A binder at this site has to grip a largely helical surface crowded with glutamate and aspartate, reaching the hydrophobic side chains among them without burying a charge unpartnered. The target was a REase AHJR-like domain-containing protein from Cyanobacteriota, and the binder was a 122-residue nanobody.

Target sequence: MTAKLIHDTSVSKIAEKYRQAGYRVFVEPEPEDIPFDLGTYRPNLIAKRNEAEGYIIEFNGSGRQTSIERLREIAEIVSQHTGWRFLLITEEDALLKDNSPEVNLLSWQQIFSIKSQSERLISLGENEGAFLLLWVIIEALLRRRAEDVSIPIERFPTVSLIKHMYSQGEFSIEEYDRAMLLKSLRNRFIHGFQTPEINESVSELLALVNELISLWAPQASGS

Starting binder: EVQLVESGGGLVQPGGSLRLSCAASGFTFSSSFMSWVRQAPGKGLEWVADIGGFTGYTYYVDSVKGRFTISRDNAKKSLYLQMNSLRAEDTAVYYCARTRHRRGRGGYIDHRGQGTLVTVSS

Computed backbone of the complex, before any changes:
Amino acid sequence: MTAKLIHDTSVSKIAEKYRQAGYRVFVEPEPEDIPFDLGTYRPNLIAKRNEAEGYIIEFNGSGRQTSIERLREIAEIVSQHTGWRFLLITEEDALLKDNSPEVNLLSWQQIFSIKSQSERLISLGENEGAFLLLWVIIEALLRRRAEDVSIPIERFPTVSLIKHMYSQGEFSIEEYDRAMLLKSLRNRFIHGFQTPEINESVSELLALVNELISLWAPQASGS
Amino acid sequence: EVQLVESGGGLVQPGGSLRLSCAASGFTFSSSFMSWVRQAPGKGLEWVADIGGFTGYTYYVDSVKGRFTISRDNAKKSLYLQMNSLRAEDTAVYYCARTRHRRGRGGYIDHRGQGTLVTVSS
Repeated sequence: MTAKLIHDTSVSKIAEKYRQAGYRVFVEPEPEDIPFDLGTYRPNLIAKRNEAEGYIIEFNGSGRQTSIERLREIAEIVSQHTGWRFLLITEEDALLKDNSPEVNLLSWQQIFSIKSQSERLISLGENEGAFLLLWVIIEALLRRRAEDVSIPIERFPTVSLIKHMYSQGEFSIEEYDRAMLLKSLRNRFIHGFQTPEINESVSELLALVNELISLWAPQASGS
Repeated sequence: EVQLVESGGGLVQPGGSLRLSCAASGFTFSSSFMSWVRQAPGKGLEWVADIGGFTGYTYYVDSVKGRFTISRDNAKKSLYLQMNSLRAEDTAVYYCARTRHRRGRGGYIDHRGQGTLVTVSS
């Protein structure tokens, strides 16, 4: 399947999703359809709820990658326009069928319970088990943040969520780099390869979890 | 104890090349952001180049793009700066640094070495 066919199919699929949700959708928009100055950037898709609100959507593929720094620049431009949001969708992810069951995201109470379990495992020297539980928490935090800020990517693959969090300013470049490293270690381990780095990475993963909770958790004292 | 030891500085003619090295110890090198920063005579610190631990992120100040290359060897816990097409304005003390890039704080140095002097002079 050619890169152009993958791109066109991905754009068409997402365009139809937004049309069914009631948006006016512009595929490869003409300059007059672009709601504000984007400099030299031309989006693949615009989904307008009305003339003041909508989504600017970038599609990124495995054969063509806009740099993570370029994506952050575009997101900053879009963020200056109230009512508009920048979405990043990987072309391969847009084509994947949603095989996830229709289930709710983990609650904050469940996240804190799993965190407590992971800390008990660490105290017992069970670093591999703790690492896996902490990664479950990372997944949950990413999806819950997307839902909480009304970005409709909470069911996207984790790589897409991590890239999106960086492009939206939720992650620093260091947090992005660390999350991608830890995901790589998790993937190697669950596929049955030796991953001795897990033992020294557990504390780093716990620190990331604690940082994200401190940034994203609601005030606990009133609830 | 965190230690960063630079080497490879020296006197070189304009247009020449040097390769700086930095040996790191006392911390998890492979997960750390590393940088080269420099201080020209009578000037403040200038961020020259960054490299991330995993994703291949790099940054270069505009004045060195295309001439300098930052690299790392995680197995040897070593950071490198290949400097080509050197110019008089590259004269500075070059420091190897462990750096942090935290949300809302920008980049900052949490540890640096003693530096190595690079002099570009005819």

All structures and binding effects here were computed, not measured, and may be mistaken. Numbering is sequential along each chain, and residues are the binder's unless assigned to the target. At the start, CDR2 gathered around target Asp177, while Phe33 in CDR1 and part of CDR3 covered target Ile173 and Glu174.

The first variant carried S31T and R100S. Ser31 had grazed target Leu181, and Arg100 had formed a salt bridge with target Glu174. The binder was predicted to underperform the running best, then the starting design. It could not be placed reliably, so the lost charge pair was only a plausible cause.

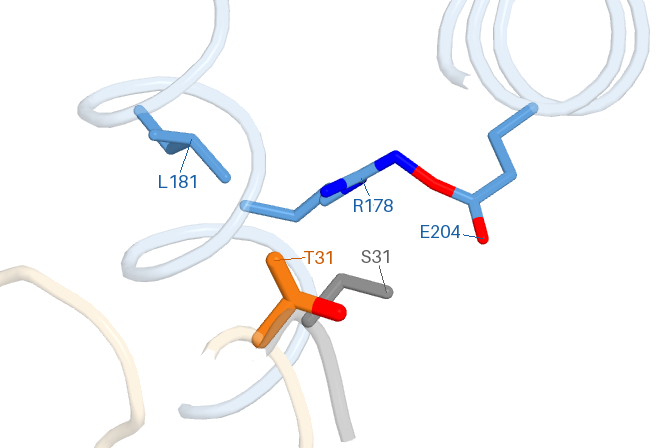
S31T beside target Arg178, Leu181 and Glu204, with the old side chain gray, the new one orange and target residues blue. Only one of the repeated predictions is pictured each time, with dashes for its possible hydrogen bonds; a bond that most other predictions lack is treated as absent in the text.

Y57W and R103I replaced a tyrosine resting against target Glu69 and Ile173 and an arginine contacting target Gly169 and Glu170. The predicted outcome was a large loss of affinity. No dependable complex emerged to show whether the bulkier ring or the missing charge mattered more.

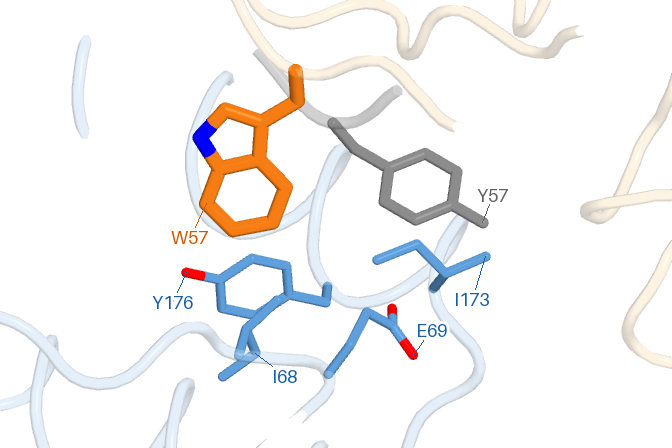
Y57W laid onto the earlier pose, with target Ile68, Glu69, Ile173 and Tyr176.

G53I and F54Y changed two CDR2 residues that made backbone hydrogen bonds to target Asp177; Phe54 also lay against target Met180, Leu181 and Ser184. The variant was predicted to bind far more strongly and became the running best. Ile53 added contacts with target Asp177, Arg178 and Leu181, Tyr54 kept the old ring's partners, and Ser31 gained a backbone hydrogen bond to target Arg178. Filling the space beside glycine probably helped, though the swaps were not separated.

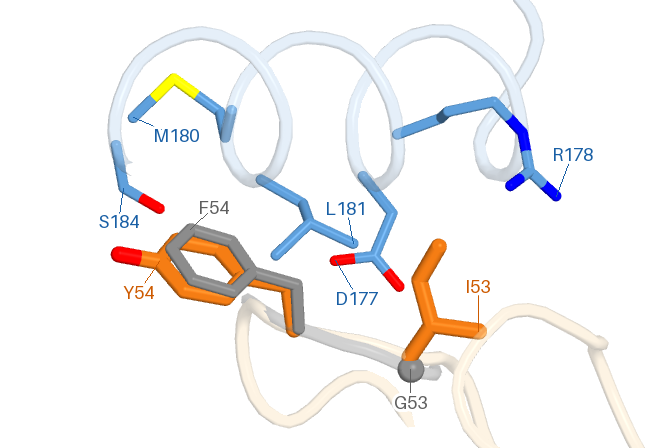
G53I and F54Y with target Asp177, Arg178, Met180, Leu181 and Ser184.

F33S and Y57F altered a ring spanning target Ile173, Glu174 and Asp177 and another touching that same isoleucine. The modelled hold became far looser, with no trustworthy placement. Serine probably left too much of this patch uncovered, although the lost tyrosine hydroxyl may have contributed.

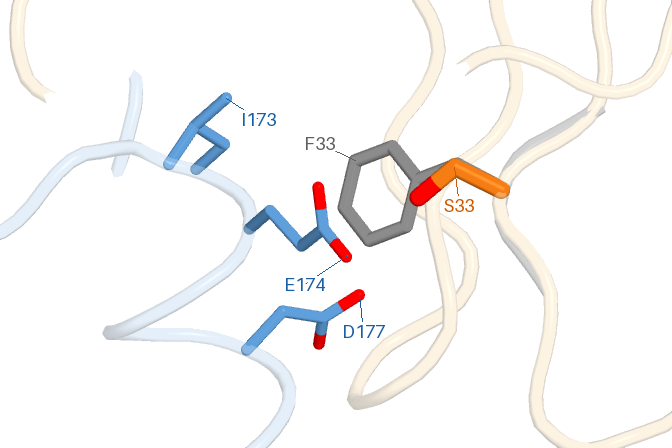
F33S laid onto the earlier pose, with target Ile173, Glu174 and Asp177.

Next came I53G, H101R and G104H. Ile53 had covered target Asp177, Arg178 and Leu181, His101 had met target Ser172, Ile173 and Glu174, and Gly104 had no steady partner. The binder was predicted to fall far below the running best. Arg101 kept the backbone hydrogen bonds and His104 reached target Leu215, but the isoleucine's packing and Arg100's salt bridge disappeared, probably outweighing the new contacts.

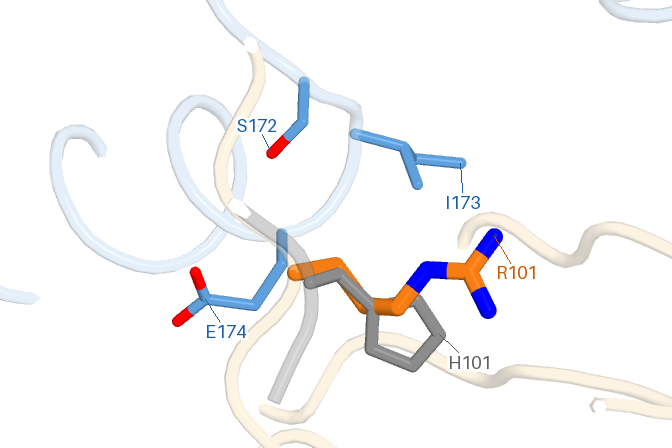
H101R with target Ser172, Ile173 and Glu174.

S31T, I53G and Y57F involved Ser31's backbone bond to target Arg178, Ile53's packing beside it and Tyr57's contact with target Ile173. Predicted affinity dropped steeply. The binder shifted: Phe57 kept its partner, but Thr31 disengaged and Gly53 retained only its backbone bond. A second large loss with glycine restored suggested that position 53 needed a side chain.

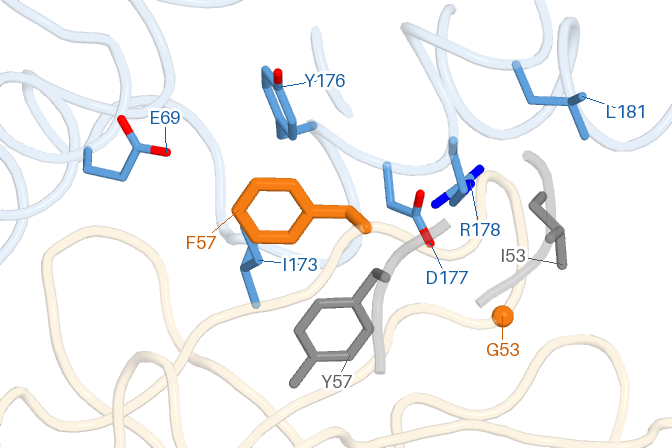
Y57F and I53G with target Glu69, Ile173, Tyr176, Asp177, Arg178 and Leu181.

T28L and R100Y replaced a threonine brushing target Glu200 and the arginine paired with target Glu174. The variant was computed to bind far less strongly. Leu28 met target Glu197 and Glu200, but Tyr100 only skimmed the surface, and Phe33 and His101 left target Ile173. A new salt bridge from Arg103 to target Glu175 apparently could not compensate.

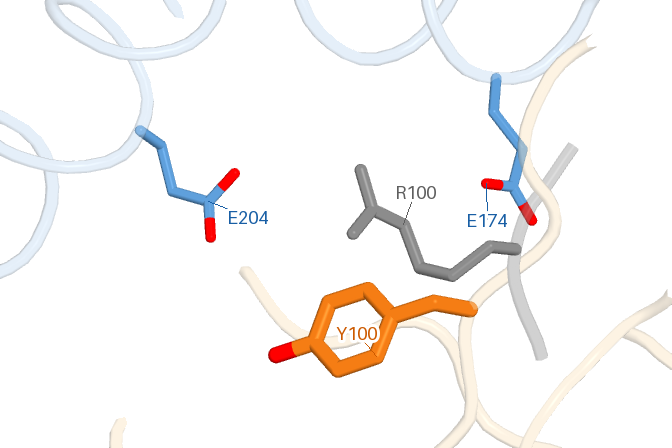
R100Y with target Glu174 and Glu204.

S31D and R100K changed the partners of target Arg178 and Glu174, respectively. The predicted hold was much looser. Asp31 kept the backbone bond, but Lys100 formed no salt bridge. Positive charge alone seemed insufficient without arginine's reach and broad guanidinium group, and the added carboxylate may also have been repelled by this acidic surface.

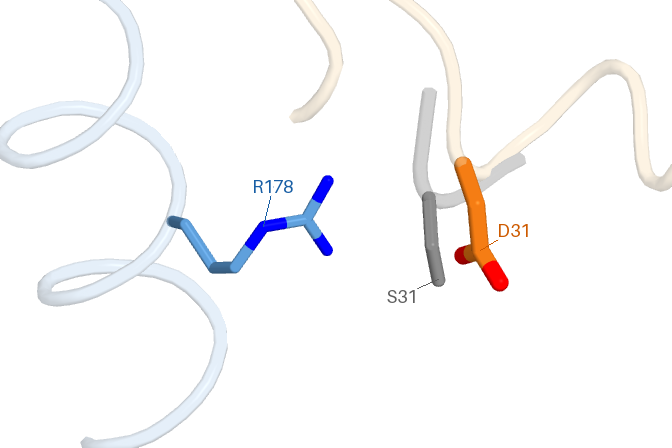
S31D with target Arg178.

Y54R and R103K followed. Tyr54 had covered target Met180, Leu181 and Ser184, while Arg103 now paired with target Glu170, close to the like charge of target Arg145. The binder was predicted to underperform the running best by a wide margin, and its position was unresolved. A charge facing methionine and leucine was one possible penalty, and lysine's shorter reach another.

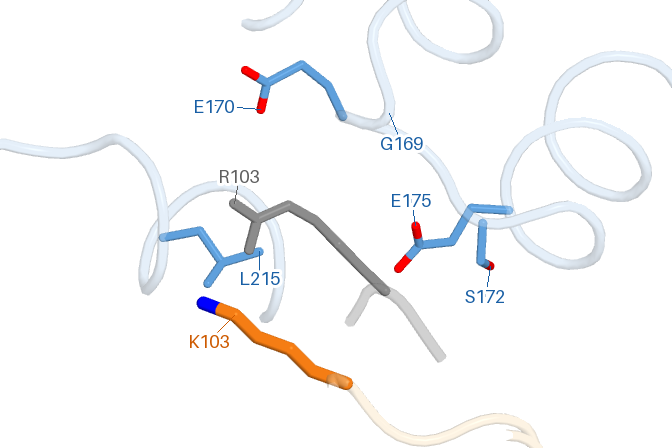
R103K laid onto the earlier pose, with target Gly169, Glu170, Ser172, Glu175 and Leu215.

S31H, H101Y and R105G came together. Ser31 had a backbone bond to target Arg178, His101 lay along target Ser172 to Glu174, and Arg105 had no lasting contact. The predicted outcome was a gain of affinity, and this variant became the running best. His31 hydrogen-bonded to target Arg178 and Ser201 and nestled against target Leu181, Leu182 and Glu204, while Thr28 and Ser30 gained hydrogen bonds to target Glu204 and Glu200, respectively. Tyr101 rested on target Ile173 and Glu174, and Gly105 grazed target Arg72. Histidine's ability to both pack and hydrogen-bond offered a likely explanation, though no swap was isolated.

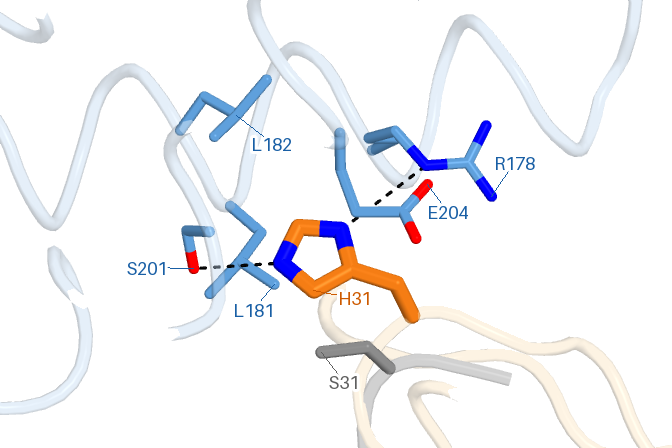
S31H with target Arg178, Leu181, Leu182, Ser201 and Glu204.

F33R and G52R replaced the ring over target Ile173, Glu174 and Asp177 and a glycine just reaching that aspartate. The variant was predicted to bind much more weakly. Arg52 formed salt bridges with target Glu69 and Asp177, but Arg33 made little contact, His31 lost a hydrogen bond to target Arg178, and Ile53 lost its backbone bond. New charge pairs apparently did not repay the disturbed fit.

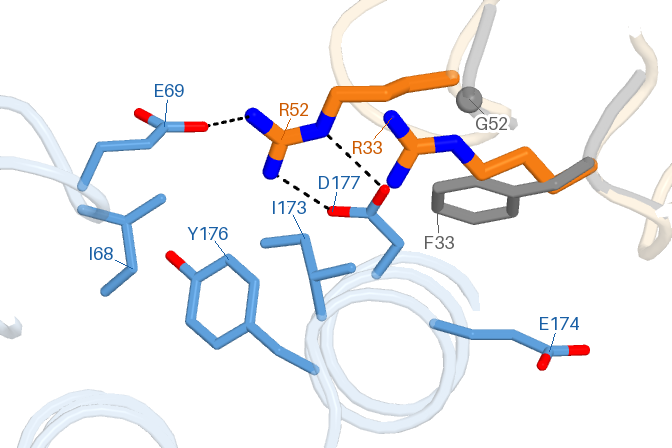
G52R and F33R with target Glu69, Ile173, Glu174 and Asp177.

T55M, T99N and G104W were combined. Thr55 had bonded to target Asp177 through both backbone and side chain; Thr99 had brushed target Glu174, and Gly104 target Arg72 and Gly169. The computed hold loosened greatly. The binder shifted, Met55 lacked the side-chain bond, Asn99 and Trp104 found no steady partners, and CDR1 lost hydrogen bonds. Threonine's hydroxyl may have helped seat the whole interface.

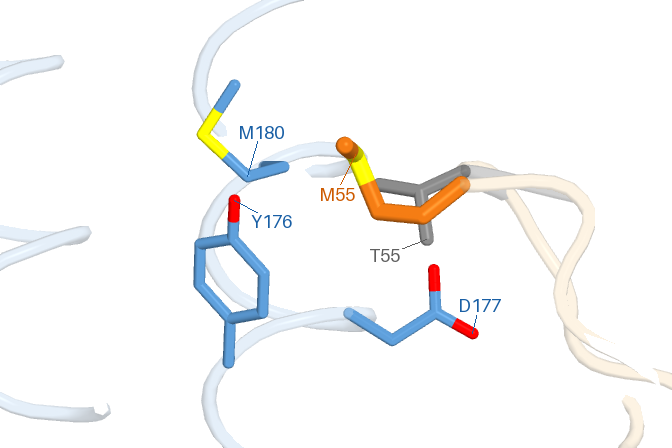
T55M with target Tyr176, Asp177 and Met180.

I53K, T55M and G104E changed two residues holding target Asp177 and the glycine near target Arg72 and Gly169. The binder was predicted to trail the running best badly. No reliable arrangement was available to explain this, although removing Thr55's hydroxyl had again accompanied a large loss.

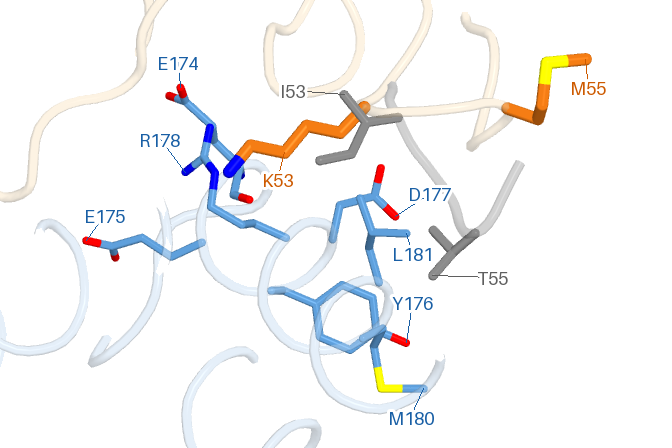
I53K and T55M laid onto the earlier pose, with target Asp177, Arg178, Met180 and Leu181.

S30L, F33I and Y101F replaced a serine bonded to target Glu200 and two rings over target Ile173 and Glu174. Predicted affinity was about unchanged, and the running best stayed. Leu30 lay against target Leu181, Glu197 and Glu200, Ile33 touched only target Glu174, and Phe101 kept target Ile173 and the backbone bond. Hydrophobic replacements seemed tolerable here, though gains and losses may have cancelled.

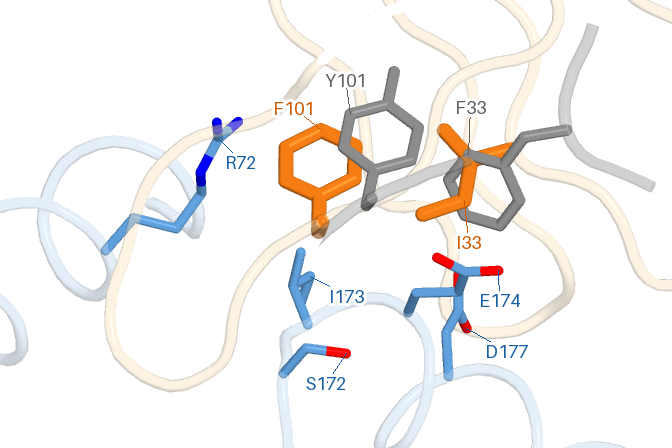
Y101F and F33I with target Arg72, Ser172, Ile173, Glu174 and Asp177.

H31D, Y57F and Y101H altered the histidine lodged between target Arg178 and Ser201 and two tyrosines on target Ile173. The variant was predicted to bind far less strongly, and its placement was uncertain. Aspartate near target Glu204 would plausibly have traded packing for repulsion, but the other swaps could not be excluded.

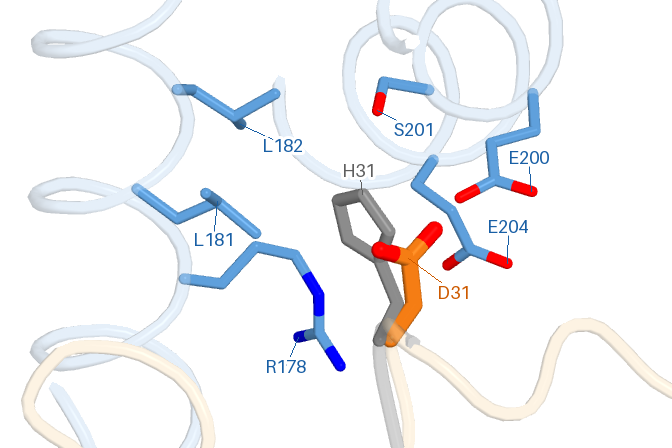
H31D laid onto the earlier pose, with target Arg178, Leu181, Leu182, Glu200, Ser201 and Glu204.

Y101F and R103Y came next. Tyr101 had covered target Ile173 and Glu174; Arg103 by now formed salt bridges with target Glu175 and Glu211 and bonded to the backbone of target Glu170. The modelled hold was far looser, with no convincing complex. Since Y101F had been tolerated in other company, losing the arginine was the likelier cause.

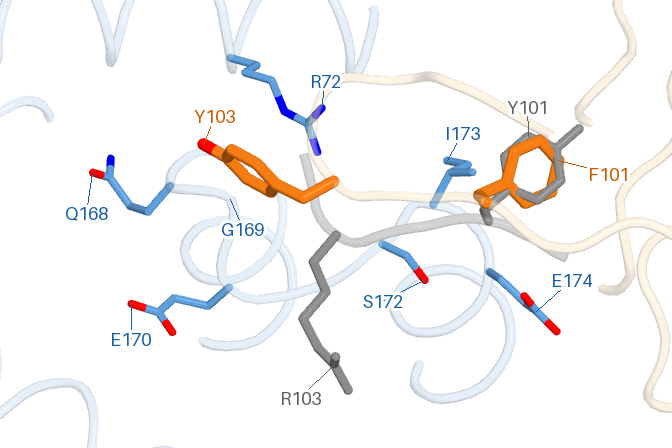
R103Y and Y101F laid onto the earlier pose, with target Gly169, Glu170, Ile173 and Glu174.

F33N, R100H and R103N replaced the ring over target Ile173 and the arginines paired with target Glu174, Glu175 and Glu211. The binder was predicted to underperform the running best severely. It found no clear seat, possibly because hydrophobic cover and charge pairing were removed together.

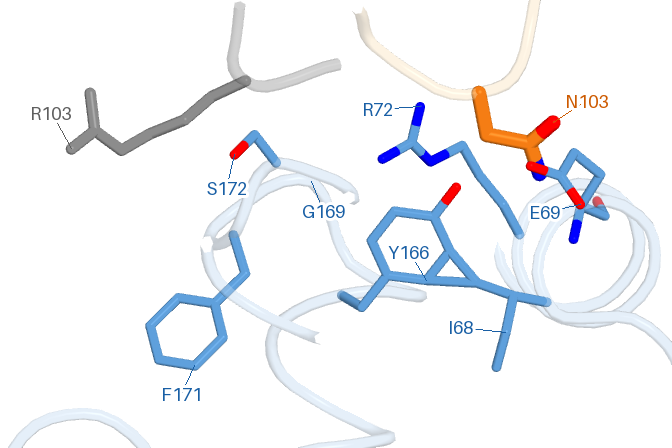
R103N laid onto the earlier pose, with target Glu69, Arg72, Gly169, Phe171 and Ser172.

The overall best design carried S31H, G53I, F54Y, H101Y and R105G. It was predicted to bind far better than the start, with a confidently modelled interface.

Final binder: EVQLVESGGGLVQPGGSLRLSCAASGFTFSHSFMSWVRQAPGKGLEWVADIGIYTGYTYYVDSVKGRFTISRDNAKKSLYLQMNSLRAEDTAVYYCARTRYRRGGGGYIDHRGQGTLVTVSS

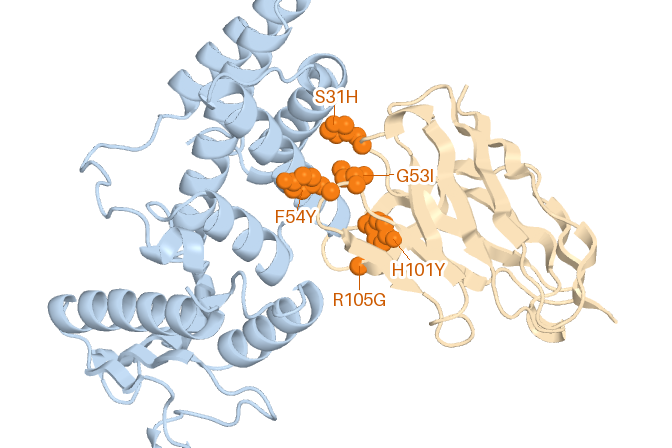
The final complex, with the target pale blue, the binder pale orange and side chains that differ from the start as orange spheres.

The predictions favored close packing around target Asp177, with the caution that every variant combined swaps. In CDR2, that meant a branched hydrophobe at 53, an aromatic ring at 54 over target Met180 and Leu181, a hydroxyl at 55 and tyrosine retained at 57. They also favored histidine at 31 between target Arg178 and Ser201, a hydrophobic side chain at 33, tyrosine or perhaps phenylalanine at 101, and arginines at 100 and 103 to pair with the target's glutamates. They argued against glycine or lysine at 53, methionine at 55, aspartate at 31, polar residues at 33 and replacing either arginine, even with lysine. Acidic as the site was, variants that put positive charge into its closely packed center all lost predicted affinity.